# Side-chain swaps in a nanobody against a DUF4327 protein

The target is a bacterial DUF4327 domain-containing protein, possibly one domain of it: MNQQVIHPLARLQRQVRSLVERKLLKPSDSIWKIALLYGDDWAFLKQELLDYEFTMQDPVSELLLVERWDDEE

The starting binder is this nanobody: QVQLQESGGGLVQAGGSLRLSCAASGHTDSIFAIGWFRQAPGKEREFVGAISLIDGDLSYADSVKDRFTISRDNAKNTVYLEMNNLKPEDTAVYYCAARLLLSIDYSPPEKYDYWGQGTQVTVSS

This is the structural model for those sequences.
């Protein structure tokens, strides 16, 4: 089965969902709290989130509600 | 502390198969991903593939994606690299590596914090 190209924010969302399921994050935590878990990747991911009109103060639960990540946004 | 040990390397004829194992010990709950790399004499270390231990996501280098499969056995803290249809150019020392942070791209070797000693795979024609 061939590897698919997946939107970076879809990968982030899947990982954050797993962290919430494992009780390592709360849905009410702000997006800012996940920065330390990504190290060098965070600068890129932060900009992607800002381009999608998230703020760092938004709760993780808002990130988890996105149904589709489009490159055009 | 994390320790990684590869096993399963050896000599195999072209077209054959091998399964490599990467056994992790120590603080294994801290591992977020396991990557496989290889290095042939005179070449740079090359990404082969990786598995995220958080969500099971898999990635592979284009040169191997139709022939190699990564899987894991959580009960044994072991990740496998199943190599099929092996070619002489697959000859290399194969390393597994552990990353203790999240990433959206596991291919750069500098992202990995712990490395195994390597296991030799030799593919003869």

The site is largely helical. On the target, Arg11 and Arg14 form a positive patch near Gln15 and Ser18, while Leu37, Tyr38, Phe44 and Leu45 offer nonpolar surface around the acidic Asp40 and Asp41. The nanobody binds mainly through its CDR2 and CDR3 loops and is numbered sequentially, without an antibody scheme.

Nothing here is measured: all structures and binding effects are computational predictions. Each variant is compared with the baseline, the best design up to that point.

## Glutamate in place of Ser103

The binder's Ser103, in CDR3, hydrogen-bonds to the target's Asp41 and, through its backbone, to Gln15. With glutamate here, does the variant retain, exceed or fall short of the baseline's binding?

It is predicted to fall far short, and no reliable pose emerges. Repulsion from Asp41 may matter in this particular baseline, but the cause is uncertain.

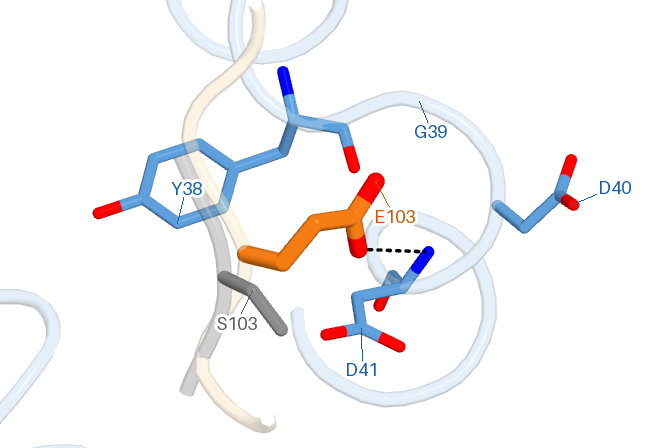
Glutamate (orange) in place of the binder's Ser103 (gray), with the target's Tyr38, Gly39, Asp40 and Asp41 (blue). Dashes in these pictures mark polar contacts in a single prediction; only those that persist from model to model count as bonds in the text.

## Arginine in place of Asp55

The binder's Asp55, in CDR2, rests against the target's Arg14 and forms a salt bridge with it. Is binding enhanced by arginine here?

No, predicted binding is greatly diminished, and the model cannot place the variant with confidence. Reversing the charge probably turns attraction to Arg14 into repulsion.

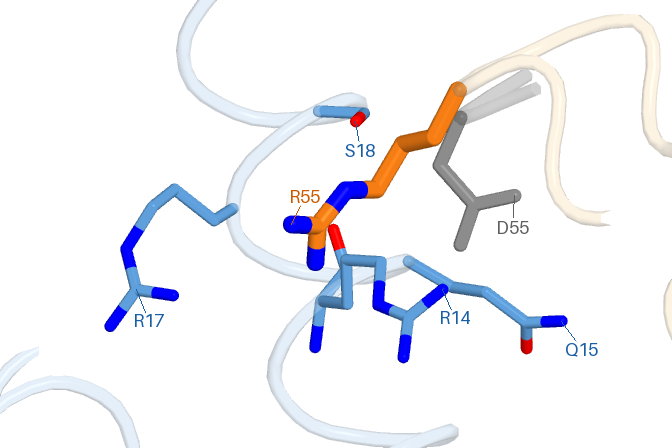
Arginine in place of Asp55, laid onto the baseline's pose near the target's Arg14, Gln15 and Ser18.

## Arginine in place of Ile54

In CDR2, the binder's Ile54 makes a backbone hydrogen bond to the target's Ser18. How does the arginine variant bind compared with the baseline?

It is predicted to bind much more weakly, with no dependable pose. A long, positive side chain may be unwelcome near the target's Leu19 and Arg22.

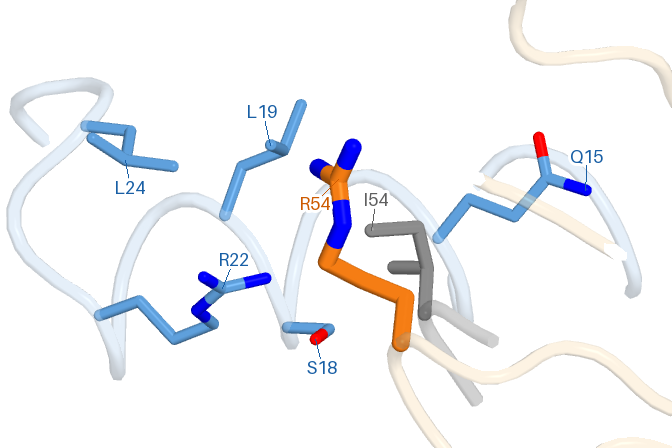
Arginine in place of Ile54, with the target's Ser18, Leu19 and Arg22.

## Lysine in place of Asp55

The baseline still has Asp55 paired with the target's Arg14. Is lysine in that position a gain or a loss for binding?

Seemingly a large loss, by prediction, and the pose is unresolved. Lysine and arginine differ in shape, so their shared positive charge is the likely problem.

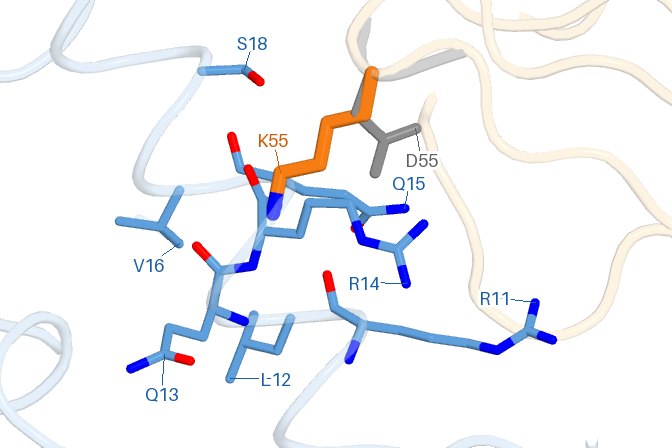
Lysine in place of Asp55, laid onto the baseline's pose near the target's Arg11, Arg14 and Gln15.

## Isoleucine in place of Leu102

The binder's Leu102, in CDR3, nestles against the target's Gln15, Leu37 and Tyr38, and its backbone hydrogen-bonds to that of Leu37. Is isoleucine likely to reinforce the interaction?

No, it is predicted to undermine it, leaving no trustworthy pose. Isoleucine is the same size as leucine but branches closer to the backbone, which may spoil the fit.

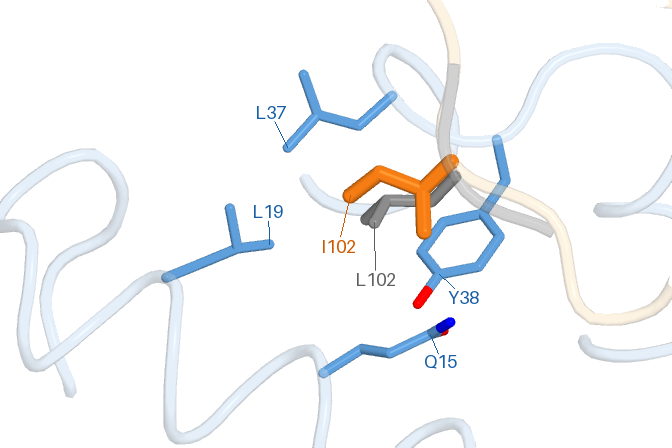
Isoleucine in place of Leu102, with the target's Gln15, Leu19, Leu37 and Tyr38.

## Leucine in place of Asp57

The binder's Asp57, in CDR2, forms salt bridges with the target's Arg11 and Arg14 and leans on Arg14. Does the leucine variant retain, exceed or fall short of the baseline's binding?

It is predicted to retain it, and the baseline stays. Leucine lies against the target's Ile6 and both arginines. The binder's Asp55 gains a salt bridge to Arg11, and its Leu53 and Asp55 add backbone hydrogen bonds to Arg22 and Arg14. These contacts plausibly offset the lost charge.

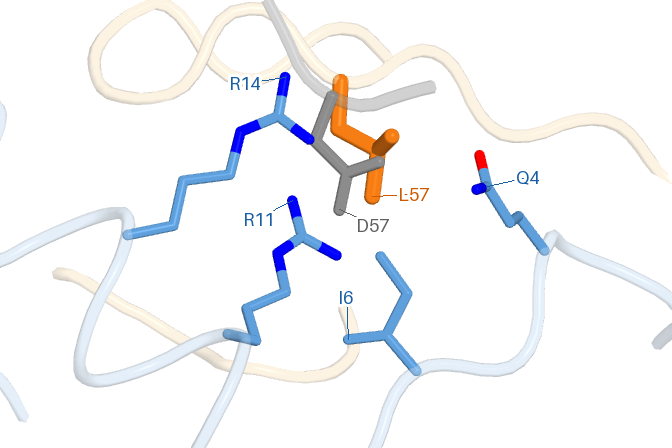
Leucine in place of Asp57, with the target's Ile6, Arg11 and Arg14.

## Alanine in place of Ile104

In CDR3, the binder's Ile104 sits against the target's Arg11, Phe44 and Leu45, with a backbone hydrogen bond to Asp41. Is binding enhanced by alanine here?

No, predicted binding is diminished, and the variant's placement is uncertain. A lone methyl group is probably too small to cover this nonpolar patch.

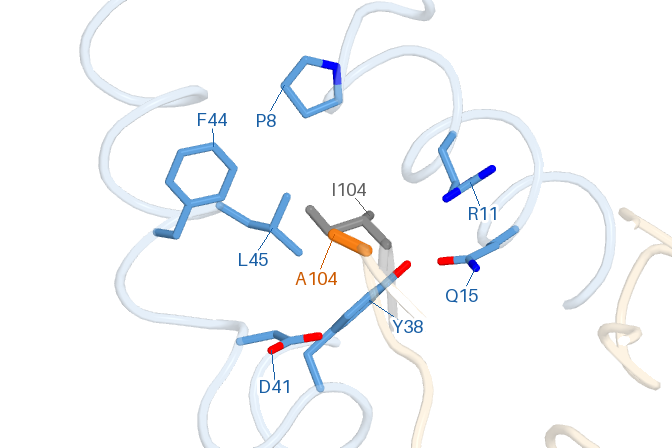
Alanine in place of Ile104, with the target's Arg11, Asp41, Phe44 and Leu45.

## Tryptophan in place of Ser59

The binder's Ser59, in CDR2, only grazes the target's Gln3. How does the tryptophan variant compare with the baseline?

It is predicted to bind about as well, so the swap is not kept. The ring reaches the target's Arg11, but this added contact brings no evident benefit.

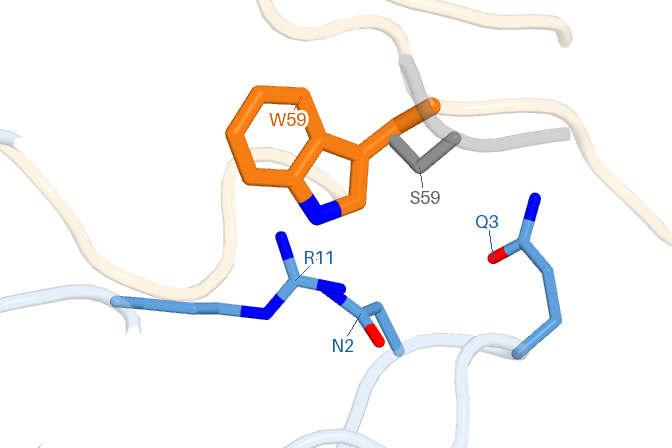
Tryptophan in place of Ser59, with the target's Asn2, Gln3 and Arg11.

## Aspartate in place of Ser103

The binder's Ser103 still hydrogen-bonds to the target's Gln15 and Asp41. Is aspartate here a gain or a loss?

The prediction points to a loss, without a convincing pose. The short acid may hold its charge awkwardly close to Asp41 in this baseline, though that remains a guess.

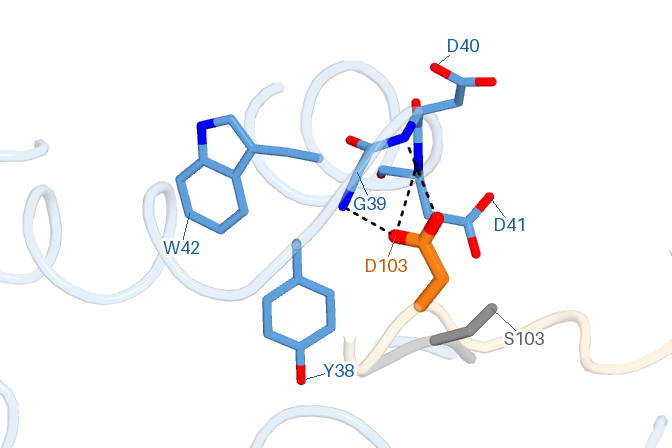
Aspartate in place of Ser103, with the target's Gly39, Asp40 and Asp41.

## Valine in place of Leu102

The binder's Leu102 contacts the target's Gln15, Leu37 and Tyr38. Is valine likely to reinforce the interaction?

No, the model expects it to be undermined and finds no firm pose. Valine shares isoleucine's early branch and is shorter, suggesting that leucine's shape matters.

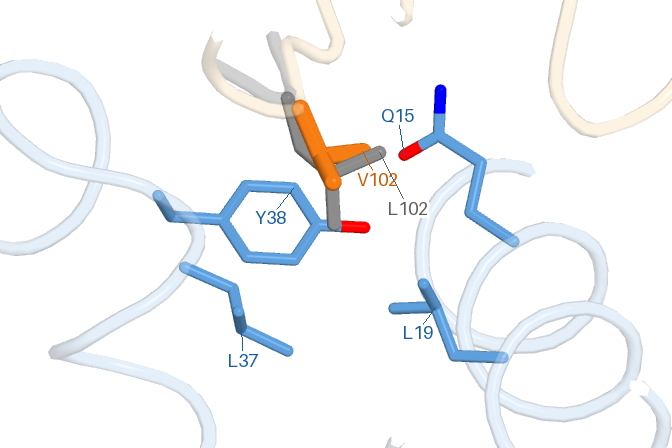
Valine in place of Leu102, with the target's Gln15, Leu19, Leu37 and Tyr38.

## Aspartate in place of Ser52

The binder's Ser52, in CDR2, has no lasting contact with the target. Does the aspartate variant retain, exceed or fall short of the baseline's binding?

It is predicted to exceed it by a wide margin and becomes the baseline. Asp52 forms a salt bridge with the target's Arg11 and a hydrogen bond with Gln15. The binder's Asp55 and Asp57 also gain contacts with Arg11, although Ile54 loses its hydrogen bond to the target's Ser18. An idle position now complements the positive patch, which probably explains the gain.

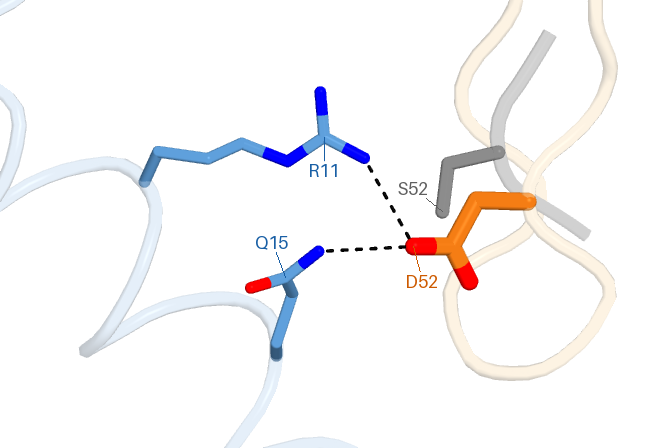
Aspartate in place of Ser52, with the target's Arg11 and Gln15.

## Tryptophan in place of Asp57

With Asp52 present, the binder's Asp57 lies against the target's Arg11 and forms salt bridges with Arg11 and Arg14. Is binding enhanced by tryptophan here?

Yes, predicted binding is enhanced, and this swap joins the baseline. Trp57 covers the target's Ile6, Arg11 and Arg14. The binder's Asp55 adds packing and a backbone hydrogen bond to Arg14, while Ile54 loses contact with the target's Ser18. With neighboring acids supplying charge, a broad ring may serve better against the arginines. Leucine was tried on a different baseline, so the two are not directly comparable.

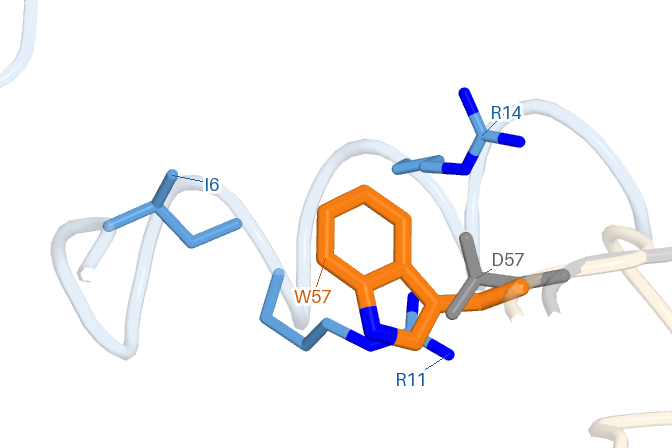
Tryptophan in place of Asp57, with the target's Ile6, Arg11 and Arg14.

## Valine in place of Leu102, with Asp52 and Trp57

The binder's Leu102 still touches the target's Gln15, Leu37 and Tyr38. How does the valine variant compare with this baseline?

It is predicted to bind far more weakly. Yet valine keeps the same partners and the backbone bond to Leu37, and the binder's Ile54 regains contact with the target's Ser18. The contacts do not explain the loss; valine may simply fill the space less well.

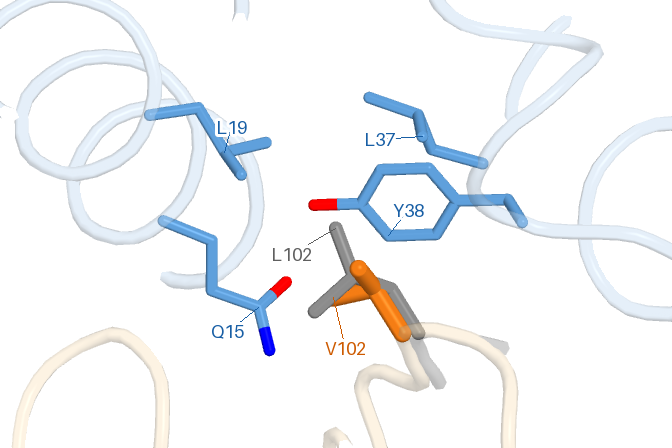
Valine in place of Leu102, with the target's Gln15, Leu19, Leu37 and Tyr38.

## Serine in place of Asp55

The binder's Asp55 now forms salt bridges with the target's Arg11 and Arg14, makes a backbone hydrogen bond to Arg14, and rests on Arg14 and Gln15. Is serine a gain or a loss?

Seemingly a loss, as modelled. Serine keeps the packing but none of those bonds, and the binder's Asp52 also loses its bridge to Arg11. Even a neutral replacement fares worse, so the negative charge itself appears valuable.

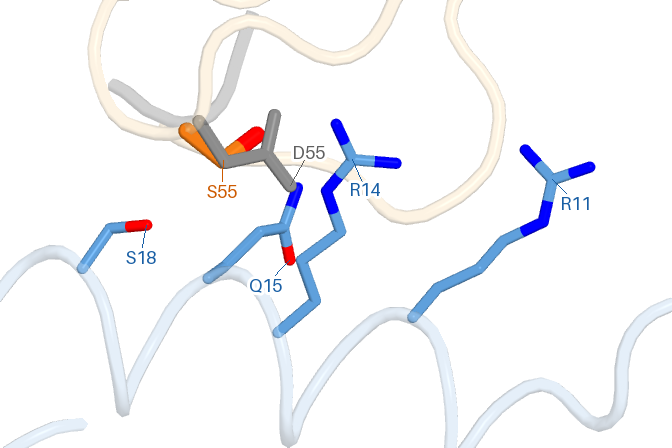
Serine in place of Asp55, with the target's Arg11, Arg14 and Gln15.

## Glutamate in place of Ser103, with Asp52 and Trp57

In this baseline too, the binder's Ser103 hydrogen-bonds to the target's Gln15 and Asp41. Is glutamate likely to reinforce the interaction?

Yes, it is predicted to, and the swap is carried forward. Glu103 keeps the Gln15 bond, lies along the target's Gly39, Asp40 and Asp41, and hydrogen-bonds to the backbone of both aspartates despite their like charge. The binder's Leu101 gains contact with the target's Tyr38 and Gly39, and Leu102 with Leu19.

The same swap was a large predicted loss in the starting design. Perhaps the altered CDR2 steadies the binder enough for the backbone bonds to outweigh repulsion.

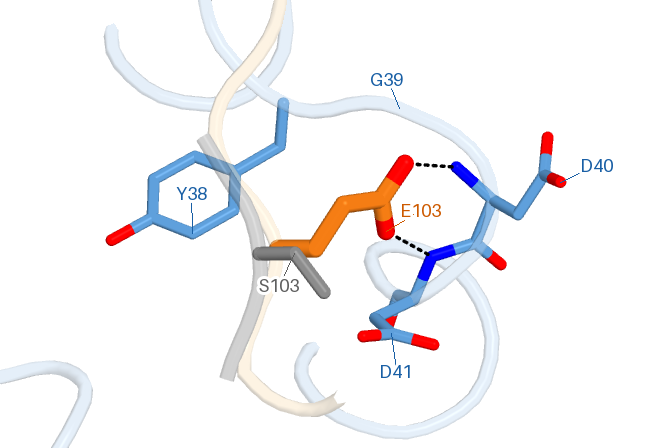
Glutamate in place of Ser103, with the target's Tyr38, Gly39, Asp40 and Asp41.

## Valine in place of Leu102, with Asp52, Trp57 and Glu103

The binder's Leu102 now presses on the target's Leu19, Leu37 and Tyr38 and pairs its backbone with Leu37 and Gly39. Does the valine variant retain, exceed or fall short of the baseline's binding?

It falls far short in the prediction, with no credible pose. Valine loses on every baseline tried, which suggests a need for leucine's reach and shape.

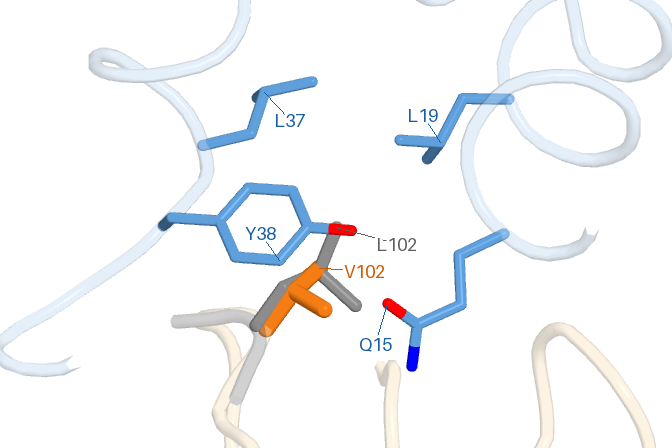
Valine in place of Leu102, with the target's Gln15, Leu19, Leu37 and Tyr38.

## Histidine in place of Leu101

The binder's Leu101, in CDR3, lies over the target's Leu37, Tyr38 and Gly39. Is binding enhanced by histidine here?

No, predicted binding is sharply diminished. Histidine touches only Tyr38. The binder's Phe32, Arg99 and Leu102 lose their contacts with the target's Leu37, Asp40 and Leu19, respectively, though its Tyr106 gains a hydrogen bond to Arg11. The polar ring seems to suit this surface poorly and to unsettle its neighbors.

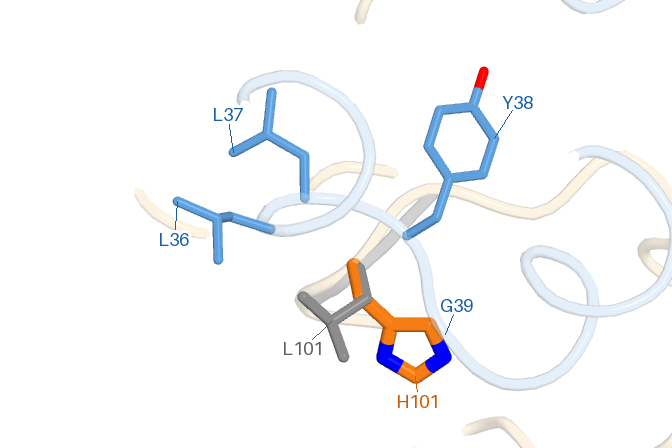
Histidine in place of Leu101, with the target's Leu37, Tyr38 and Gly39.

## Valine in place of Leu58

The binder's Leu58, in CDR2, makes no persistent contact with the target. How does the valine variant compare with the baseline?

It is predicted to bind much as the baseline does, and the swap is not kept. Valine brushes the target's Asn2 and Gln3, and the binder's Tyr60 settles against Gln3. These peripheral contacts apparently add little.

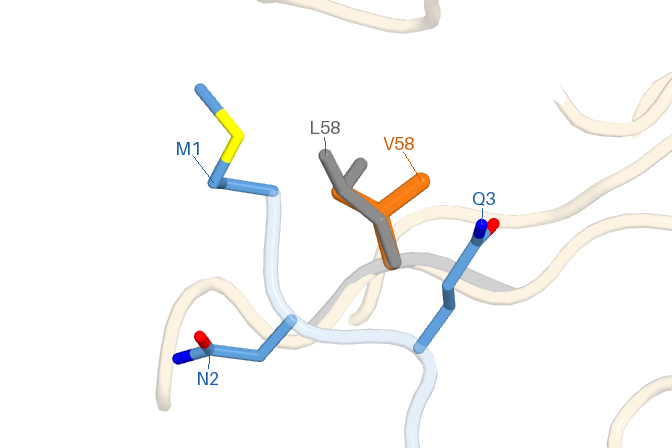
Valine in place of Leu58, with the target's Met1, Asn2 and Gln3.

## What this target wants from a binder

The best design has aspartate in place of Ser52, tryptophan in place of Asp57 and glutamate in place of Ser103. It is predicted to bind far better than the starting nanobody, and its interface is modelled with confidence.

Its sequence is: QVQLQESGGGLVQAGGSLRLSCAASGHTDSIFAIGWFRQAPGKEREFVGAIDLIDGWLSYADSVKDRFTISRDNAKNTVYLEMNNLKPEDTAVYYCAARLLLEIDYSPPEKYDYWGQGTQVTVSS

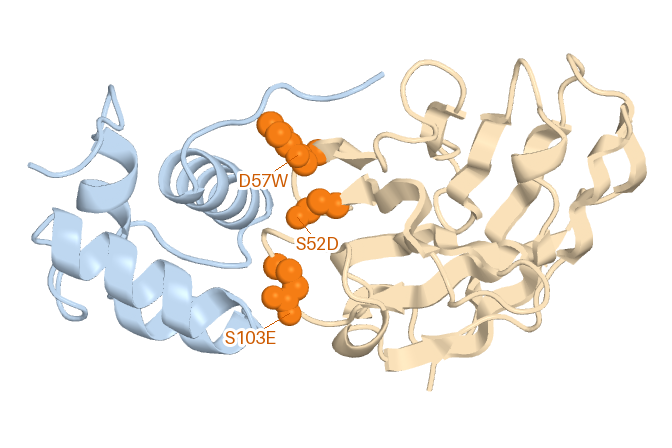
The whole final complex, with the target pale blue, the binder pale orange and the side chains that differ from the start as orange spheres.

In CDR2, the predictions favor aspartates at binder positions 52 and 55, facing the target's Arg11 and Arg14, with tryptophan at 57 covering those arginines and Ile6. In CDR3, they favor leucines at 101 and 102 against the target's Leu37 and Tyr38, and a substantial nonpolar side chain such as isoleucine at 104 against Phe44 and Leu45. Glutamate at 103, bonded to the backbone of the target's Asp40 and Asp41, is favored only on the baseline with both CDR2 swaps.

The swaps tried at binder positions 58 and 59 make little predicted difference. The predictions argue against arginine at 54, a positive charge or serine at 55, histidine at 101, valine or isoleucine at 102, an acid at 103 with the original CDR2, and alanine at 104.